# Interface mutations in a nanobody against a BRCT domain

The starting design is a 123-residue nanobody that sits against a helical surface on the BRCT domain of human DNA nucleotidylexotransferase. All structures and binding outcomes described here are predicted, not measured.

Target sequence: PQDIKFQDLVVFILEKKMGTTRRAFLMELARRKGFRVENELSDSVTHIVAENNSGSDVLEWLQAQKVQVSSQPELLDVSWLIECIRAGKPVEMTGKHQ

Starting design: QVQLQESGGGLVQAGGSLRLSCTTSGRISDDYIISWFRQAPGEEREFVGAIFYSGGITYYADSVKGRFTISRDNAKNTFYLQMNSLKTEDTAVYYCAANESYWDVFRGERLYWGQGTQVTVSS

The two are predicted to dock like this:
């Protein structure tokens, strides 16, 4: 059990267009760096990470889900998460990540 | 600086099993990923599976899930690919590879490659 180091960040990785194996791998990498990564979408999610999905693609996917995410999570490209993993800590979000 | 050597390839009948070995040396640490890829003639290299150098959770391509298992020895310098229930479509050159965990293994980033070992599955 990895201790969570960044308690204000709750990450969900979207499987769509990424694949199950790559998603599971990224989840493990992030968890090893102390990130809280959820298996399933929930109301507590603060960051949604996606690959090969536009912002509108992610929003459309969210509307199809039965779970309401009340706190408007940040929608980010996988590049943000990869940079966080490389840094071992959350990095500043920029336009290239969105 | 990281060196990998595969062994254990050969000819096996469909339905059979084969165990490949990957011996690692050089400057390799717990932050590395050890992975297996394969390449059939005329095709691109295909991800097969991966494990952290330190051990732990293993990851497999859908095409081999349930049939192949990656493990490591207690000495920490040899990794195995156990291939069960082999099919003719598993025929390929199998490569082990390594990179630091923060490089994207699925994109082939900064992989150190072994020389490959041939696996041929006959019907």
């Amino acid at each position: 059990p990895q201790d969570i180091k960044f308690q204000d960040l709750v990450v969900f990785i979207l499987e769509k267009k990424m694949g199950t194996t790559r998603r599971a791998f990224l989840m493990e990498l992030a968890r090893r760096k102390g990130f809280r990564v959820e298996n399933e979408l929930s109301d507590s999610v603060t960051h949604i990470v996606a690959e090969n999905n536009s912002g509108s693609d992610v929003l459309e996917w969210l509307q199809a889900q039965k779970v309401q995410v009340s706190s408007q999570p940040e929608l980010l490209d996988v590049s943000w998460l990869i940079e966080c993993i490389r840094a071992g800590k959350p990095v500043e979000m920029t336009g290239k990540h969105q | 600086q990281v060196q990998l050597q595969e062994s254990g390839g050969g000819l096996v009948q469909a339905g059979g099993s084969l165990r490949l070995s990957c011996t690692t040396s050089g400057r390799i640490s717990d932050d590395y990923i050890i992975s297996w890829f394969r390449q059939a003639p005329g095709e691109e290299r295909e991800f097969v599976g991966a494990i952290f150098y330190s051990g732990g959770i293993t990851y497999y391509a859908d095409s081999v899930k349930g049939r192949f298992t990656i493990s490591r020895d207690n000495a920490k310098n040899t990794f195995y690919l156990q291939m069960n229930s082999l099919k003719t479509e598993d025929t390929a050159v199998y490569y082990c590879a390594a990179n630091e965990s923060y490089w994207d293994v699925f994109r082939g980033e900064r992989l150190y490659w072994g020389q490959g070992t041939q696996v041929t599955v006959s019907s």

Residues are numbered sequentially along each chain, not by an antibody scheme. The binder's Ile33, Tyr59, Val105 and Phe106 gather around the target's Phe25. In CDR2, Phe52 rests against the target's Glu28, Leu29 and Arg32, while Ser54 and Gly55 hydrogen-bond to that arginine. In CDR3, Asp104 forms a salt bridge with the target's Arg22, and Tyr102 and Trp103 lie against the target's Arg86.

## Y102T

The Y102T mutant is predicted to bind on par with the running best, here the starting design. Threonine at this CDR3 position leans on the target's Arg86 as tyrosine does, which suggests that the contact needs no aromatic ring. The mutation is not retained.

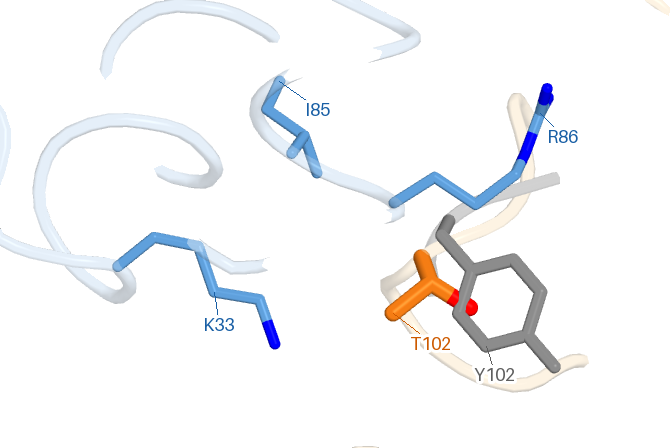
Y102T, with the old side chain in gray, the new one in orange, and target residues Lys33, Ile85 and Arg86 in blue. Dashes in these pictures mark polar contacts in a single prediction; the discussion ignores those that don't recur across predictions.

## D104N

The D104N mutant's predicted affinity sinks below that of the running best. Asparagine resembles aspartate in shape but lacks the charge that pairs with the target's Arg22. Losing that salt bridge may explain the decline, although the mutant's placement is too uncertain to assign new contacts. The starting design stands.

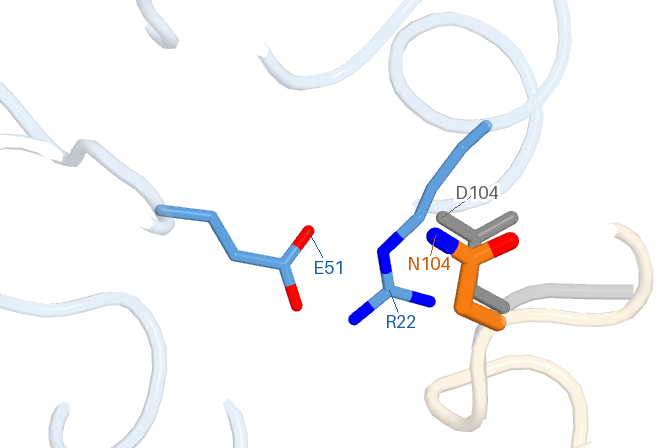
D104N near target residues Arg22 and Glu51, with the old binder laid onto the new pose.

## I57S

In the model, I57S looks like a better binder than the running best. Ile57 in CDR2 only grazes the target's Glu28, and serine makes similarly faint contact with Glu28 and Arg32. These contacts explain little, but a polar side chain may suit such charged neighbors better than a hydrophobic one. I57S is carried forward.

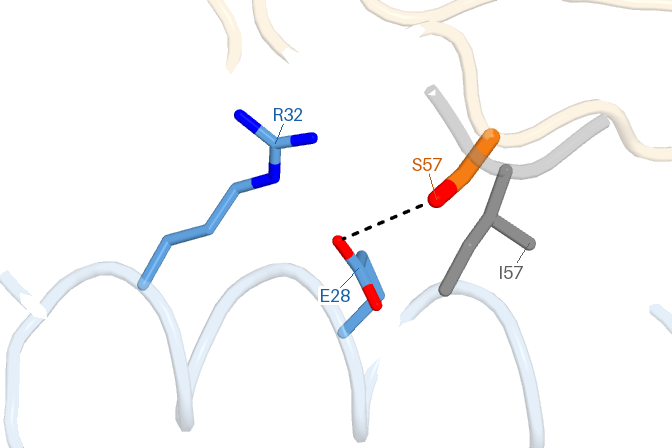
I57S beside target residues Glu28 and Arg32.

## F52V

For F52V, the prediction amounts to a large setback. In the running best, the binder's Phe52 lies across the target's Phe25, Glu28, Leu29 and Arg32. Valine is also hydrophobic but probably too short to cover this patch, and the mutant cannot be placed reliably. Phe52 stays.

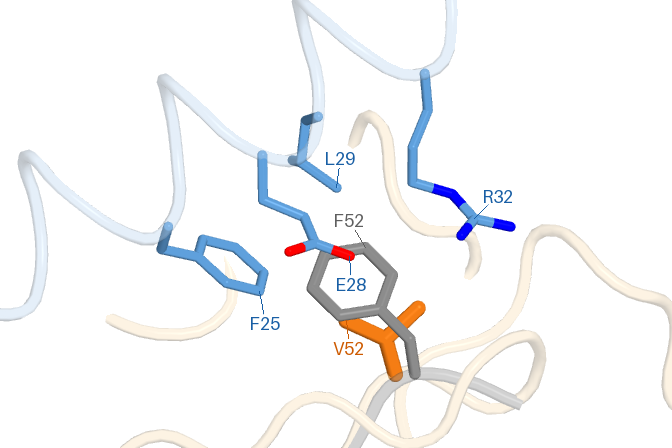
F52V with target residues Phe25, Glu28, Leu29 and Arg32.

## F52N

With F52N, the resulting nanobody is predicted to be a far looser binder than the running best. A small polar amide replaces the ring, and again no dependable binding geometry emerges. Together, the two substitutions suggest that this patch needs the broad surface of phenylalanine, which is kept.

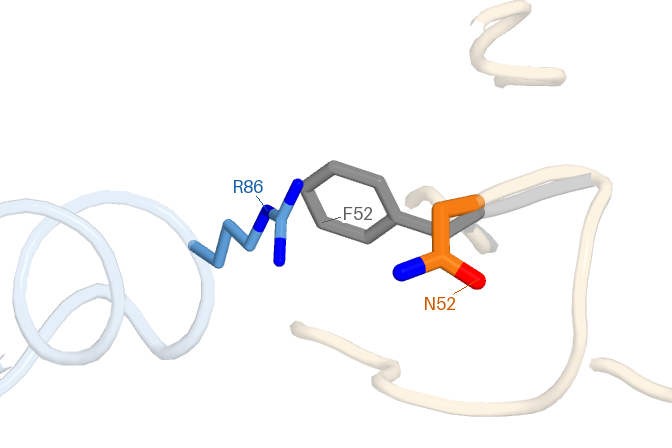
F52N and target residue Arg86, with the old binder laid onto the new pose.

## Y102S

The modeled complex suggests that Y102S tightens binding relative to the running best. Tyr102 here contacts the target's Ile85 and Arg86. Serine gives up Ile85 but stays against Arg86 and adds a backbone hydrogen bond to it, while the binder's Gly55 gains one to the target's Arg32. These bonds may account for the gain; smaller size alone is an unlikely cause, since threonine is neutral in the starting design. Y102S is carried forward.

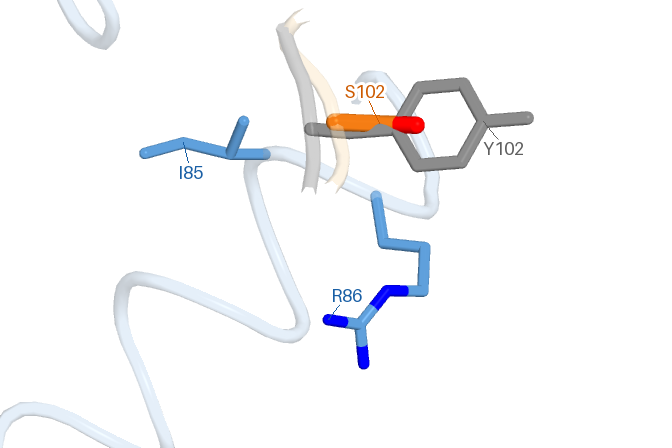
Y102S beside target residues Ile85 and Arg86.

## S101E/W103Y/D104N

The S101E/W103Y/D104N mutant is expected to show slightly stronger binding than the running best. Where the binder's Ser101 merely brushes the target, the longer glutamate reaches its Leu29 and Lys33 and forms a salt bridge with the lysine. Tyr103 preserves tryptophan's contact with the target's Arg86, and Asn104 rests on the target's Arg22 without the former charge pairing. Elsewhere, the binder's Ser57 and Tyr59 gain hydrogen bonds to the target's Glu28, while framework hydrogen bonds to its Thr21 disappear.

D104N alone is unfavorable in the starting design, so its companions may compensate here, but no single mutation can be credited. All three are carried forward.

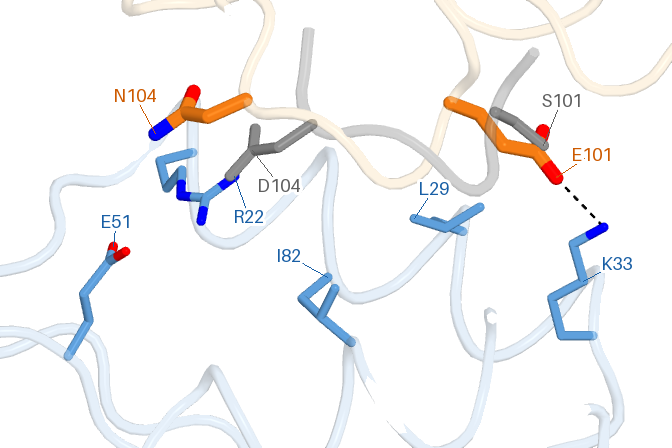
S101E and D104N with target residues Arg22, Leu29, Lys33, Glu51 and Ile82.

## G56T

The G56T mutant's computed affinity stays level with that of the running best. Gly56 in CDR2 skims the target's Glu28 and Arg32, whereas threonine finds no lasting contact. Other interactions rearrange: the backbone hydrogen bond to Arg32 passes from the binder's Gly55 to its Asp30, and its Asp31 loses a salt bridge with the target's Lys33. Gains and losses may cancel, and glycine is kept.

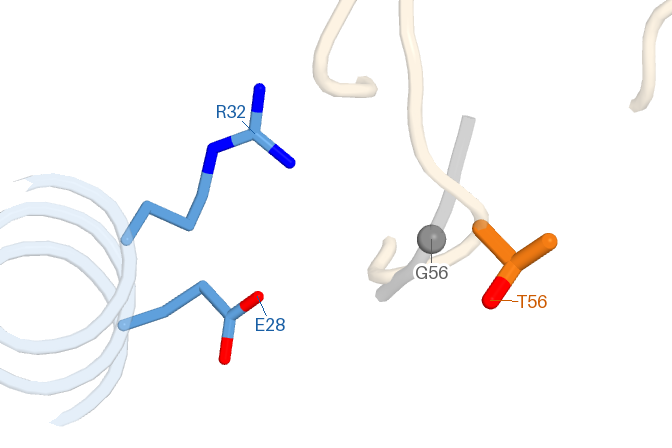
G56T near target residues Glu28 and Arg32.

## G56T/E101D/N104D

As modeled, G56T/E101D/N104D looks like a worse binder than the running best. Thr56 again has no stable partner. Asp101 forms salt bridges with the target's Arg32 and Lys33 but lacks glutamate's packing against Leu29, and Asp104 restores the bridge to the target's Arg22. The nanobody shifts, and its Ser54 and Gly55 lose their hydrogen bonds to Arg32, while its Asp31 separates from Lys33.

The new salt bridges apparently do not repay these losses, although the cost cannot be assigned to one mutation. None is retained.

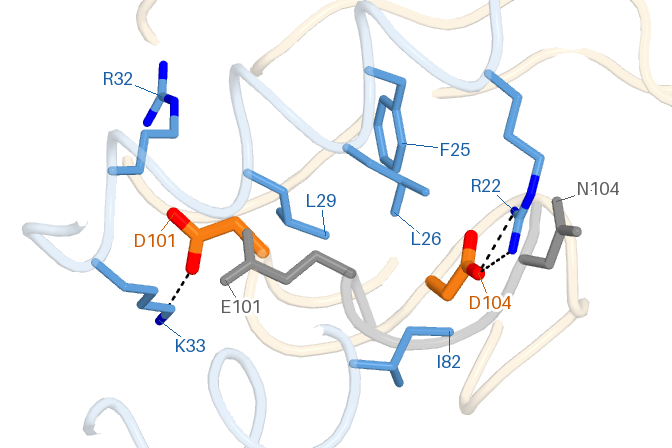
E101D and N104D with target residues Arg22, Phe25, Leu26, Leu29, Arg32, Lys33 and Ile82.

## S102T

For S102T, the prediction is an improvement on the running best. The binder's Ser102 engages only Arg86 on the target. Threonine keeps the packing and a hydrogen bond there, loses the backbone bond, and also settles against the target's Ile82 and Ile85. Its extra methyl group plausibly supplies this hydrophobic contact. Because threonine offers no advantage over tyrosine in the starting design, its benefit seems to depend on the surrounding mutations. S102T is carried forward.

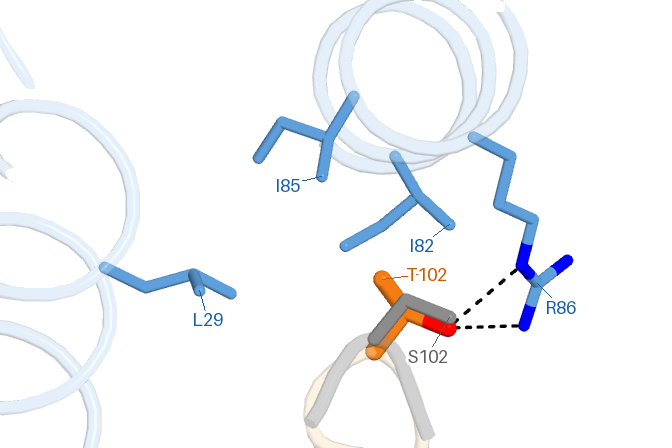
S102T with target residues Leu29, Ile82, Ile85 and Arg86.

## G56T alongside Thr102

When G56T is evaluated in this new background, the mutant is predicted to bind about as tightly as the running best. Threonine again forfeits glycine's light contact with the target's Glu28 and Arg32. The binder's Ser57 gains packing against Glu28 as its Gly55 loses the bond to Arg32, an apparently even trade. Gly56 remains.

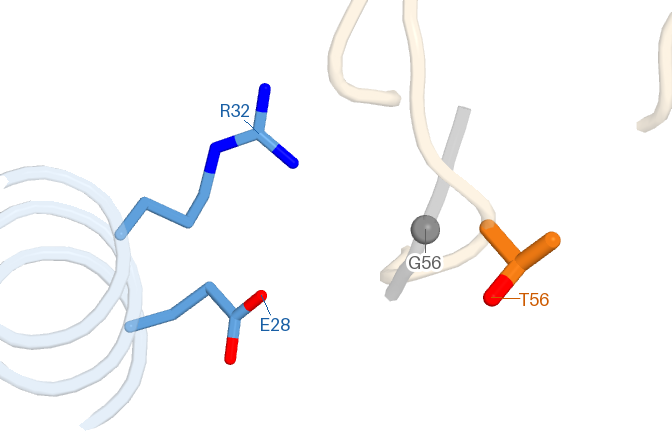
G56T beside target residues Glu28 and Arg32.

## I33V

The modeled complex suggests that I33V leaves binding essentially unchanged from the running best. This CDR1 side chain meets the target's Phe25 as either isoleucine or valine, so the extra carbon appears dispensable. Ile33 is kept.

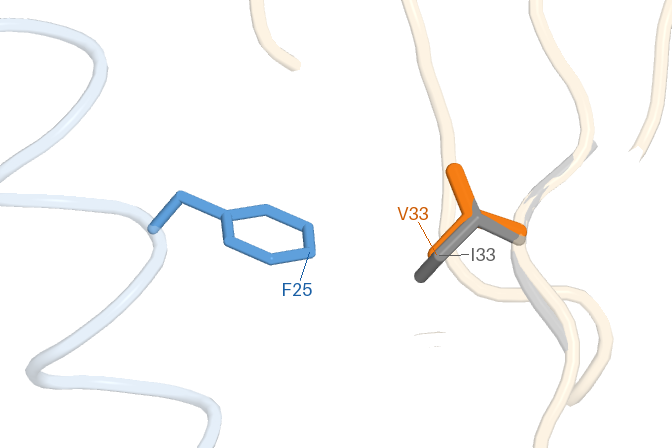
I33V beside target residue Phe25.

## S57R

The S57R mutant is expected to show binding comparable to that of the running best. Serine's hydrogen bond to the target's Glu28 gives way to packing and a salt bridge. The cost of desolvating and ordering a long charged side chain may offset that attraction. Ser57 stays.

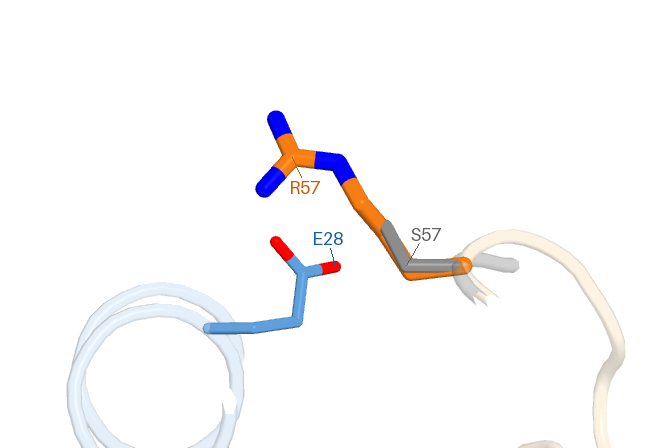
S57R beside target residue Glu28.

## S57H

The S57H mutant's predicted affinity holds level with that of the running best. Histidine hydrogen-bonds to the target's Glu28, as serine does, and also lays its ring against it. Quite different polar partners thus seem to serve this glutamate equally well. The mutation is not adopted.

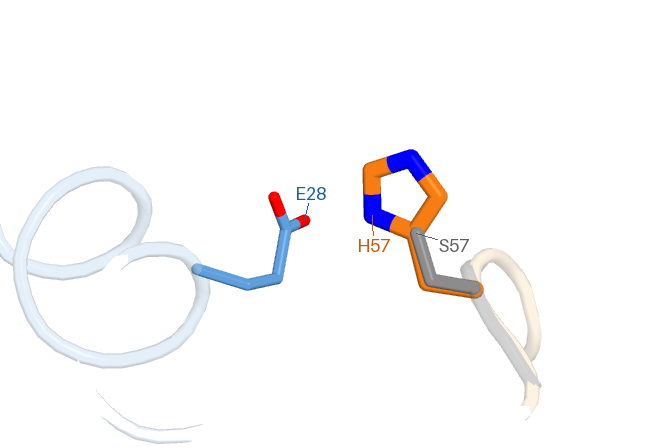
S57H beside target residue Glu28.

## The final design: I57S/S101E/Y102T/W103Y/D104N

The best design overall is the one reached with S102T. It is predicted to bind far better than the starting design, and its interface is modeled with confidence.

Final design: QVQLQESGGGLVQAGGSLRLSCTTSGRISDDYIISWFRQAPGEEREFVGAIFYSGGSTYYADSVKGRFTISRDNAKNTFYLQMNSLKTEDTAVYYCAANEETYNVFRGERLYWGQGTQVTVSS

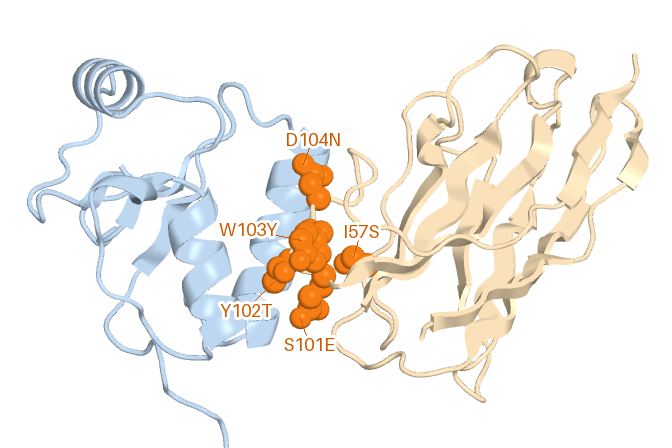
The final complex, with the target in pale blue, the binder in pale orange, and side chains that differ from the start as orange spheres.

The predictions favor a binder that surrounds the target's Phe25 with hydrophobic side chains: Phe52, Tyr59, Phe106 and either isoleucine or valine at position 33. Around this core, they favor a polar residue at binder position 57 facing the target's Glu28, and the best design retains hydrogen bonds from Ser54 and Gly55 to the target's Arg32. In CDR3, the preferred combination sets Glu101 against the target's Leu29 and Lys33, Thr102 against its Ile82, Ile85 and Arg86, and Asn104 against its Arg22.

The predictions argue most strongly against replacing the binder's Phe52 with a small side chain, and they disfavor neutralizing its Asp104 in isolation. They also give no reason to add salt bridges for their own sake, particularly at the expense of existing packing and hydrogen bonds.